Mutating a minibinder against a Rhodoferax response regulator

The target is a response regulator from an unclassified Rhodoferax, possibly just one domain of the protein.

Target sequence: MTLKVLIVDDSELIRASLASLLEPIQSIAVHTAATLAQALESVRRGLATLLILDVHLPDGNAIQSIRTLKQLAPGMQIAMFTNDVNEFNRKKSLGAGADWFFDKSTEFEDLLDVVRKQAALSSTIPT

Starting binder sequence: MKKKKKKVLTEFTLIKKDKNGNIYTMTFFAEVYRSGNDEDYKKSFLRKLLKFQKKFEEYIKKLQ

Folding the sequences together gives this model.
Amino acid sequence: MTLKVLIVDDSELIRASLASLLEPIQSIAVHTAATLAQALESVRRGLATLLILDVHLPDGNAIQSIRTLKQLAPGMQIAMFTNDVNEFNRKKSLGAGADWFFDKSTEFEDLLDVVRKQAALSSTIPT
Amino acid sequence: MKKKKKKVLTEFTLIKKDKNGNIYTMTFFAEVYRSGNDEDYKKSFLRKLLKFQKKFEEYIKKLQ
Repeated sequence: MTLKVLIVDDSELIRASLASLLEPIQSIAVHTAATLAQALESVRRGLATLLILDVHLPDGNAIQSIRTLKQLAPGMQIAMFTNDVNEFNRKKSLGAGADWFFDKSTEFEDLLDVVRKQAALSSTIPT
Repeated sequence: MKKKKKKVLTEFTLIKKDKNGNIYTMTFFAEVYRSGNDEDYKKSFLRKLLKFQKKFEEYIKKLQ
């Protein structure tokens, strides 16, 4: 089974760079969205089993949409990936149903480890 | 530039649109070395990009 990763970030360069780093992982499919509206549509279409979600998007604060995203796809995991790291955002995100909360500047390798682990769990050949 | 191997001067142009429709742009330059496998290069590139994005967003925050 293929892990479907949806990268949601308003920066084309970050979407492209992160996608380039993830795409070689075995048993993964990578999609991107630039806005919260695009992310909601992609999730509604079943394009994500793991959502990498920035907090600040052109059309709103994604924390406020976490519950809706989980309702659209109850088994989907959400990894917040943001520069806006503070205790309030972390508590709100995790309380709304996010599975992880990562600081872009210091924890991007932890995010990569999560993606690799989830892809391996979805695969029949994990090495 | 006298090396024949992967030393890439890289332009990072970051664009951010706020809720009011204002558009912010900032360009950073850095050399990205390819001294390991492609994964090491891609991680080094992304690490610098994320550092620059953080600086960019901090700058935008000061303007607000």

All structures and outcomes here are computed predictions, and none has been checked by experiment.

The first candidate has threonine in place of Lys19 and phenylalanine in place of Leu49, and predicted binding is weaker than for the starting design. The binder's loop residue 19 gives up a marginal touch with the target's Pro58. On the binder's helix, Phe49 rests against the target's Leu13 and Ile14 as the leucine did, but neighboring contacts shift. Binder Leu46 gains target Ser17, and binder Lys54 forms a salt bridge with target Asp103, while the binder's Lys16, Phe45 and Leu50 lose the target's Asp10, Ser17 and Phe81, respectively. The bulkier ring may nudge the helix, though the two mutations cannot be separated. The starting design remains the current lead.

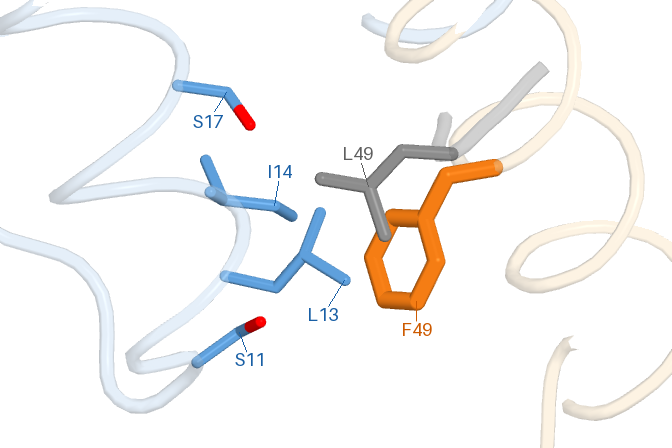
Phenylalanine in place of binder Leu49 near target Leu13, Ile14 and Ser17, with the old side chain gray, the new one orange and target residues blue. Only one of the repeated predictions is pictured each time, with dashes for its possible hydrogen bonds; a bond that most other predictions lack is treated as absent in the text.

With proline in place of Asp18, predicted affinity is essentially unchanged. This position in the binder's first strand has no lasting contact with the target as either residue, which probably explains the indifference. The proline is not kept.

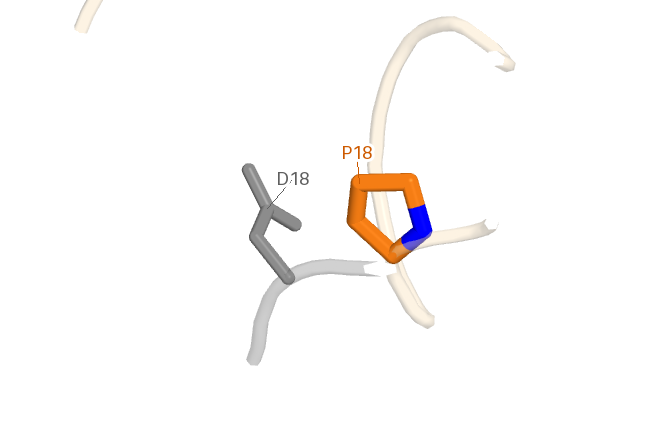
Proline in place of binder Asp18, with no target residue near enough to draw.

The next candidate carries aspartate in place of Leu50 and serine in place of Lys54. Predicted binding is much weaker, and the complex can no longer be modelled reliably. In the current lead, Leu50 fits among the target's Ile14, Phe81, Phe108 and Lys104, while Lys54 lies against the target's Asn83. Burying a carboxylate in that largely hydrophobic pocket is the likely cost, although the shorter serine may contribute.

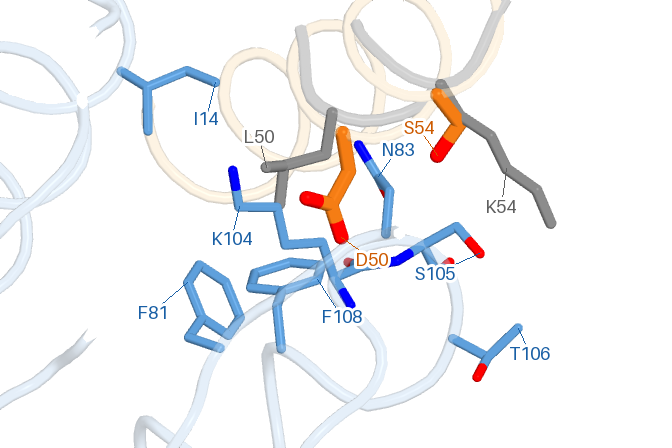
Aspartate and serine in place of binder Leu50 and Lys54, overlaid on the current lead's pose near target Ile14, Phe81, Asn83 and Phe108.

Glutamine in place of Leu46, together with tryptophan in place of Lys54, gives far lower predicted affinity. No dependable pose emerges, so only the old contacts offer clues. The binder's Leu46 covers the target's Leu18, Leu21 and Phe108, a nonpolar surface with little to offer an amide. Tryptophan may also be too large for the spot beside the target's Asn83. Either mutation could be responsible, and both are dropped.

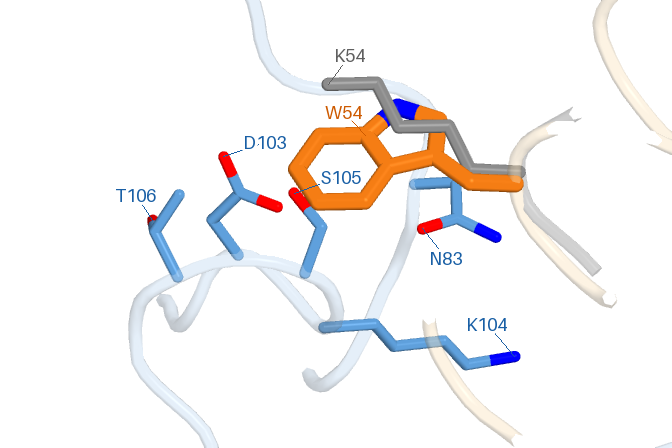
Tryptophan in place of binder Lys54, overlaid on the current lead's pose near target Asn83, Asp103 and Lys104.

For aspartate in place of Leu49, predicted binding is much weaker, and the binder's placement becomes uncertain. The leucine normally shields the target's Leu13 and Ile14. A short, charged side chain would cover them poorly and shed water without gaining a partner. Since this mutation comes alone, it shows that the predicted interface is sensitive to position 49.

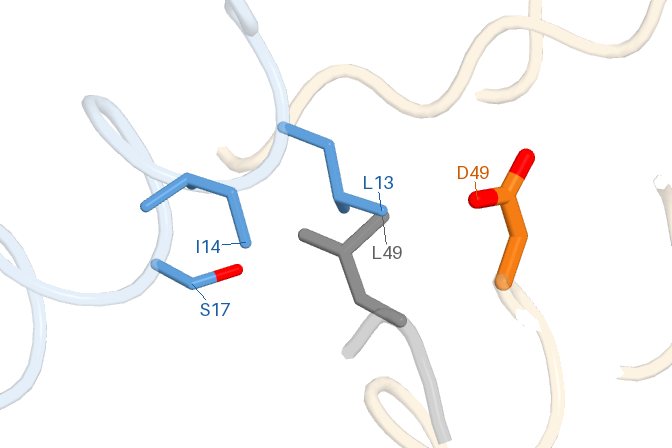
Aspartate in place of binder Leu49, with target Leu13, Ile14 and Ser17.

Another candidate combines tyrosine in place of Phe12 with glutamine in place of Lys42, and its predicted affinity is lower. On the binder's first strand, Tyr12 turns a faint contact with the target's Leu13 into a fuller one, and binder Leu14 joins it there. On the helix, Gln42 still meets the target's Leu21 but loses both the lysine's packing against target Ser20 and its hydrogen bond to that residue's backbone. Those losses may outweigh the gains on the strand, though neither mutation is tested alone. The current lead stands.

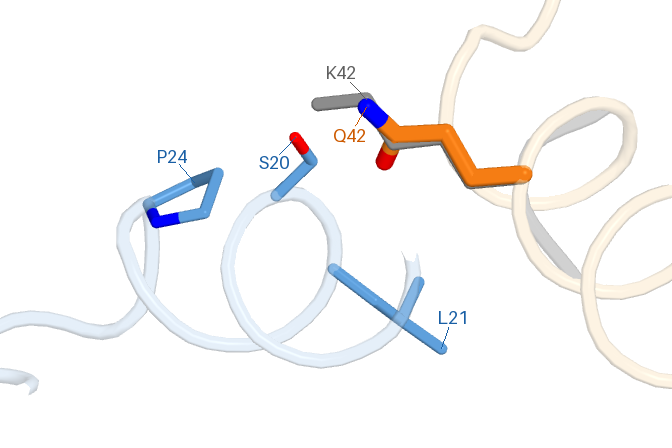
Glutamine in place of binder Lys42, with target Ser20, Leu21 and Pro24.

Methionine in place of Leu46 and lysine in place of Leu50 make predicted binding far weaker, leaving no trustworthy pose. Both binder leucines normally press on the target's Phe108. Methionine preserves hydrophobic character, so suspicion falls more on the lysine, which would bring a positive charge into the pocket formed by the target's Ile14 and Phe81, close to its Lys104. The pairing leaves that unproven.

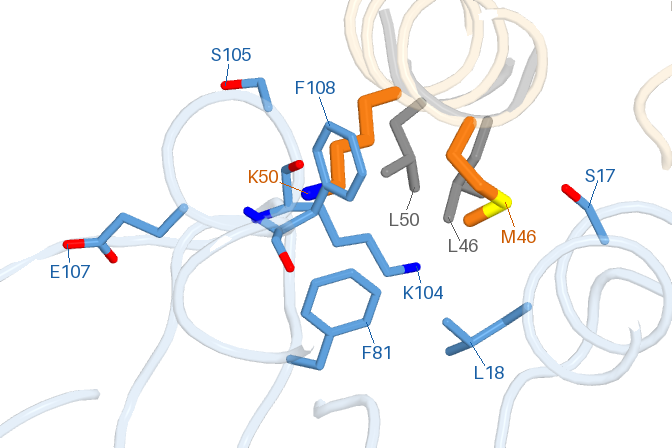
Methionine and lysine in place of binder Leu46 and Leu50, overlaid on the current lead's pose near target Leu18, Phe81, Lys104 and Phe108.

With arginine in place of Gln53, predicted affinity is lower. The glutamine, on the binder's helix, lies against the target's Ile14 and hydrogen bonds to its Asn83 and Lys104. Arginine keeps the Ile14 contact but trades both hydrogen bonds for a salt bridge with the target's Asp10. A compact amide seems to suit this polar corner better than a long cation, even one that finds an acid to pair with. Gln53 stays.

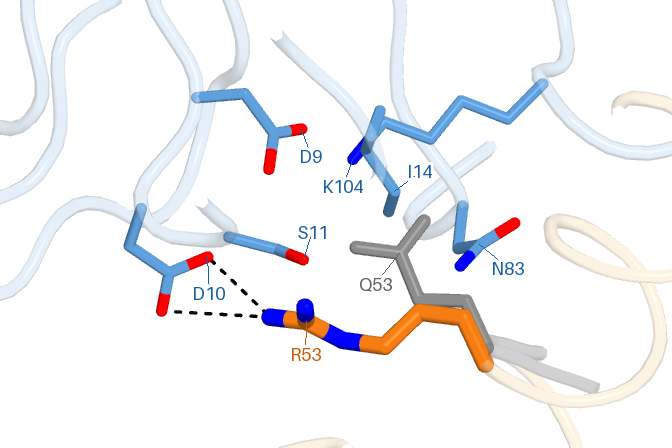
Arginine in place of binder Gln53, with target Asp10, Ile14, Asn83 and Lys104.

The candidate with tyrosine in place of Phe45 has stronger predicted binding. Both rings sit on the binder's helix against the target's Ser17, and no new hydrogen bond appears, so the contacts do not account for the gain. The hydroxyl may simply be more comfortable at a polar edge of the interface. This design becomes the current lead.

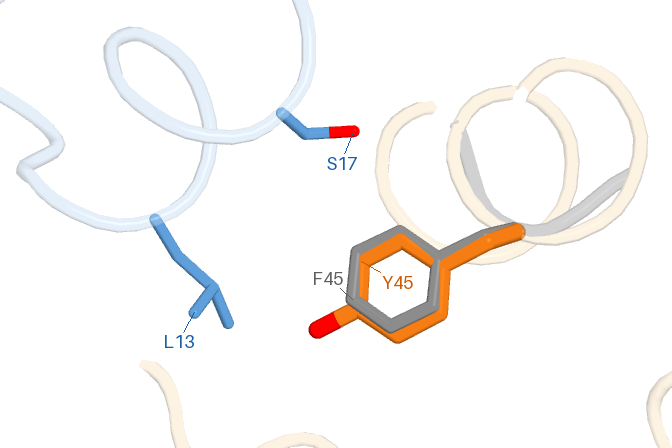
Tyrosine in place of binder Phe45, with target Leu13 and Ser17.

Threonine in place of Leu50, paired with methionine in place of Gln53, leaves predicted binding weaker than in the current lead. The smaller threonine touches the target's Lys104 and Ser105 but no longer reaches its Ile14, Phe81 or Phe108. Methionine loses the glutamine's hydrogen bonds and only grazes the target's Ser11, Ile14 and Asn83. The binder's Lys43 also slips off target Leu21. An underfilled pocket and missing polar bonds could each contribute.

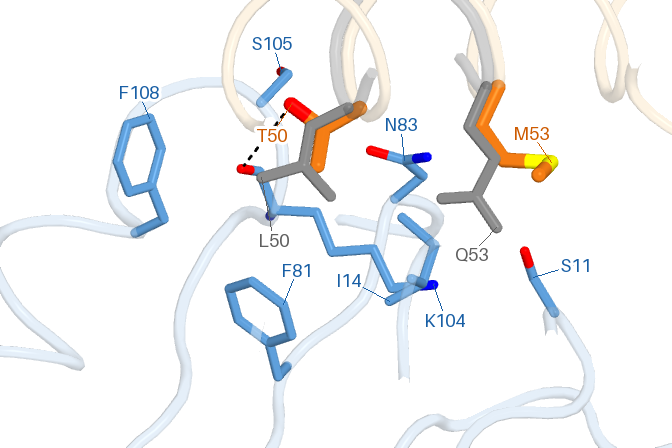
Threonine and methionine in place of binder Leu50 and Gln53, with target Ile14, Phe81, Asn83, Lys104 and Phe108.

Next come phenylalanine in place of Lys54 and leucine in place of Glu57. Predicted affinity is much lower, and the binding arrangement is unresolved. In the current lead, both helix positions meet the target's Asn83, the lysine by packing and the glutamate by a hydrogen bond. Two hydrophobic side chains probably suit this polar loop poorly, and neither can supply that bond. How the loss divides between them is unknown.

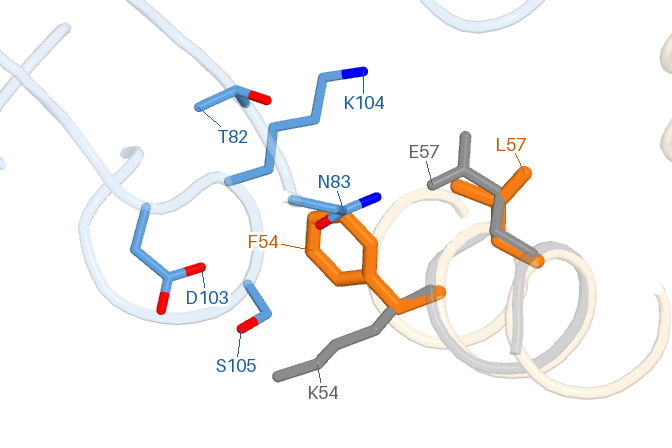
Phenylalanine and leucine in place of binder Lys54 and Glu57, overlaid on the current lead's pose near target Asn83, Asp103 and Lys104.

When the sole mutation is glutamate in place of Leu50, predicted binding is far weaker, with no reliable placement on the target. This isolates a position previously changed only in pairs. Aspartate, lysine, threonine and glutamate have all accompanied losses here, the largest with charged residues. The simplest inference is that the pocket lined by the target's Ile14, Phe81 and Phe108 needs a nonpolar side chain large enough to fill it. Leu50 is retained.

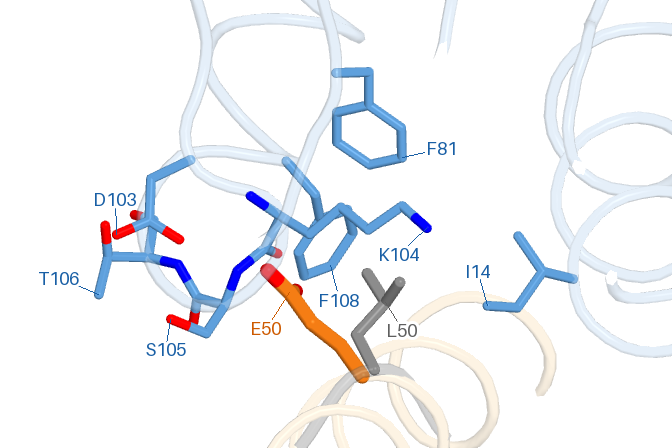
Glutamate in place of binder Leu50, overlaid on the current lead's pose near target Ile14, Phe81, Lys104 and Phe108.

Isoleucine in place of Thr13 makes no appreciable difference to predicted affinity. Either side chain, on the binder's first strand, only brushes the target's Leu13. The added hydrophobicity apparently has too little surface to work on, and the current lead is unchanged.

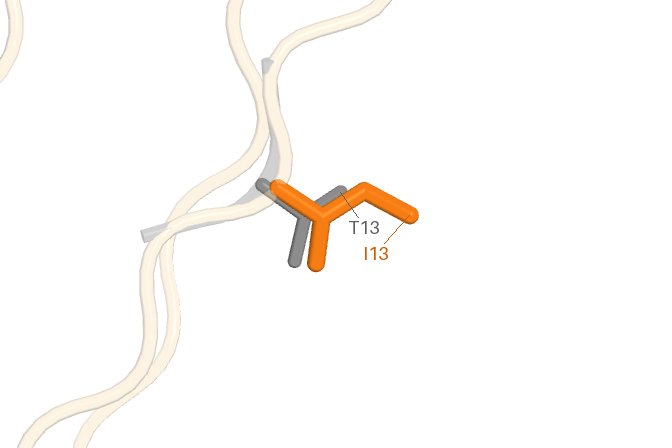
Isoleucine in place of binder Thr13, with no target residue in drawing range.

A candidate with lysine in place of Met26 has about the same predicted binding as the current lead. Neither residue makes a persistent target contact from the binder's second strand, so the new charge seems to have nothing to act on. It is not adopted.

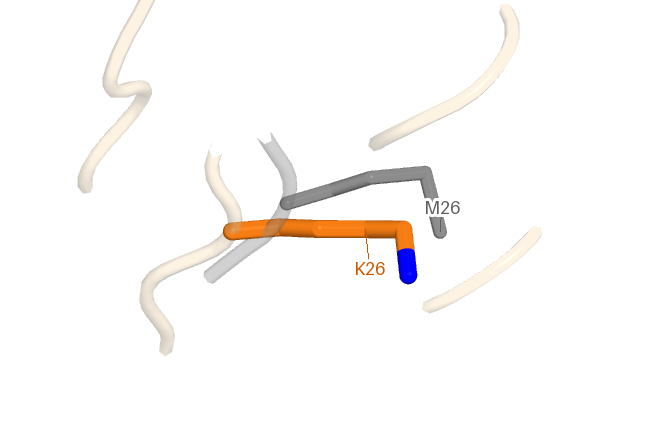
Lysine in place of binder Met26, with no target residue close enough to show.

With tyrosine in place of Glu39, predicted affinity stays roughly level. The glutamate, on the binder's helix, forms a salt bridge with the target's Arg116. Tyrosine hydrogen bonds to that arginine instead and lays its ring against target Leu21. The binder's Lys43 leaves the like-charged Arg116 and pairs with target Glu109, while the binder's Lys42 loses its hydrogen bond to the backbone of target Ser20. Gains and losses appear to cancel, and the current lead stays.

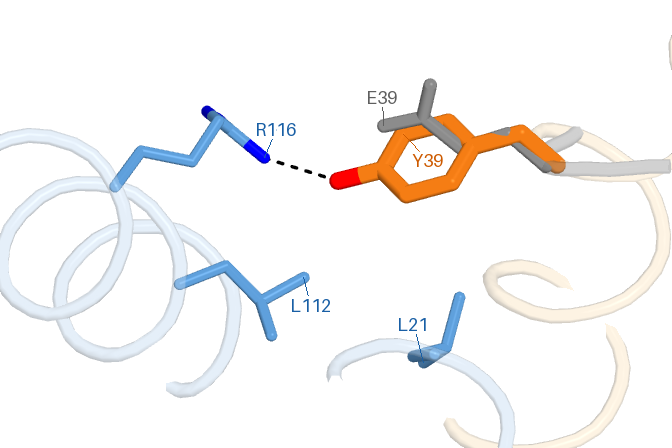
Tyrosine in place of binder Glu39, with target Leu21, Leu112 and Arg116.

The following candidate joins aspartate in place of Tyr33 to tyrosine in place of Glu39, and predicted binding is stronger. Tyr39 again meets the target's Leu21 and hydrogen bonds to its Arg116, now also packing against the arginine. As before, binder Lys43 pairs with target Glu109, and binder Lys42 gives up hydrogen bonding to target Ser20. Because Tyr39 alone is neutral, the gain seems to require Asp33, by itself or in combination. Yet position 33, on the binder's second strand, has no stable target contact before or after, so its role is unexplained. Both mutations enter the current lead.

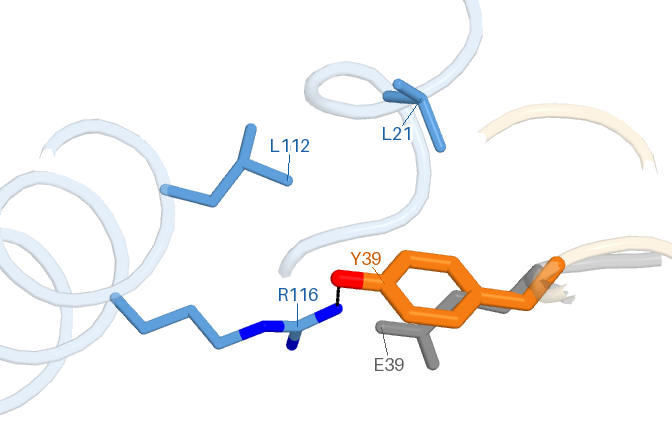
Tyrosine in place of binder Glu39, shown with target Leu21, Leu112 and Arg116.

Isoleucine in place of Lys43, along with asparagine in place of Gln53, gives higher predicted affinity. Isoleucine keeps the contacts with the target's Leu21 and Phe108 but loses its Leu112 and the salt bridge to its Glu109. Asparagine holds on to the target's Ile14 and the hydrogen bond with Asn83, while dropping the one with Lys104. The binder's Glu57 also ends up near the like-charged target Asp10. These losses do not explain an improvement. Isoleucine may match the hydrophobic patch better than lysine, or the shorter amide may fit more snugly, but neither can be credited alone. Both are carried forward.

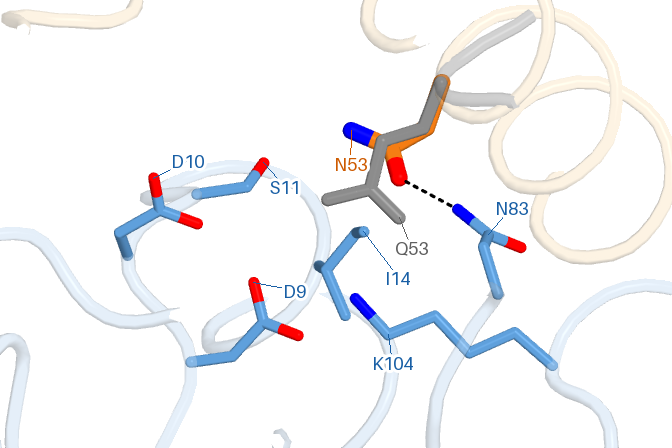
Asparagine in place of binder Gln53, with target Asp10, Ile14, Asn83 and Lys104.

That design is the best overall, with a confidently modelled interface and far stronger predicted binding than the start. Its new residues are Asp33, Tyr39, Ile43, Tyr45 and Asn53.

Final binder sequence: MKKKKKKVLTEFTLIKKDKNGNIYTMTFFAEVDRSGNDYDYKISYLRKLLKFNKKFEEYIKKLQ

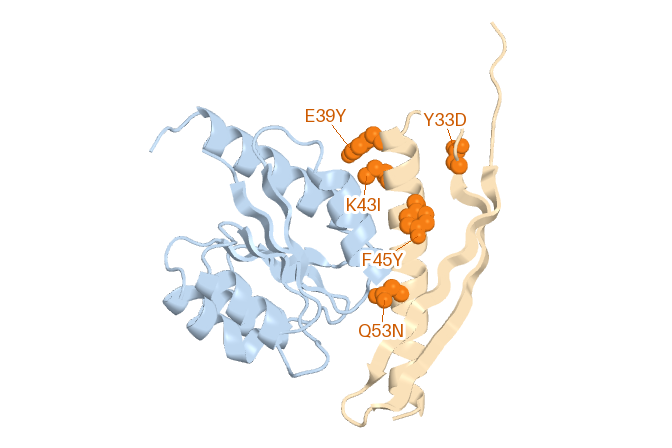
The whole final complex, with the target pale blue, the binder pale orange and side chains that differ from the start as orange spheres.

For this target, the predictions favor a helix with a hydrophobic center. The binder's Leu50 fills the pocket at the target's Ile14, Phe81 and Phe108, and Leu49 covers target Leu13 and Ile14, with both positions clearly sensitive to an acidic replacement. The binder's Leu46 and Ile43 extend the nonpolar face over target Leu21 and Phe108, although their evidence comes from paired mutations.

Toward the edges, the predictions favor side chains that can hydrogen bond. On the binder, these are tyrosine at 45 beside target Ser17, tyrosine at 39 beside target Arg116 when Asp33 is also present, and a small amide at 53 that reaches target Asn83. The binder's Lys54 and Glu57 also meet Asn83, and its Lys42 lies on target Ser20 and Leu21. Salt bridges from binder Lys16 and Arg47 to target Asp10 and Glu109 persist, though neither binder residue is tested by mutation. The predictions argue against charged or undersized residues in the hydrophobic center, arginine at 53, and making positions 54 and 57 hydrophobic together.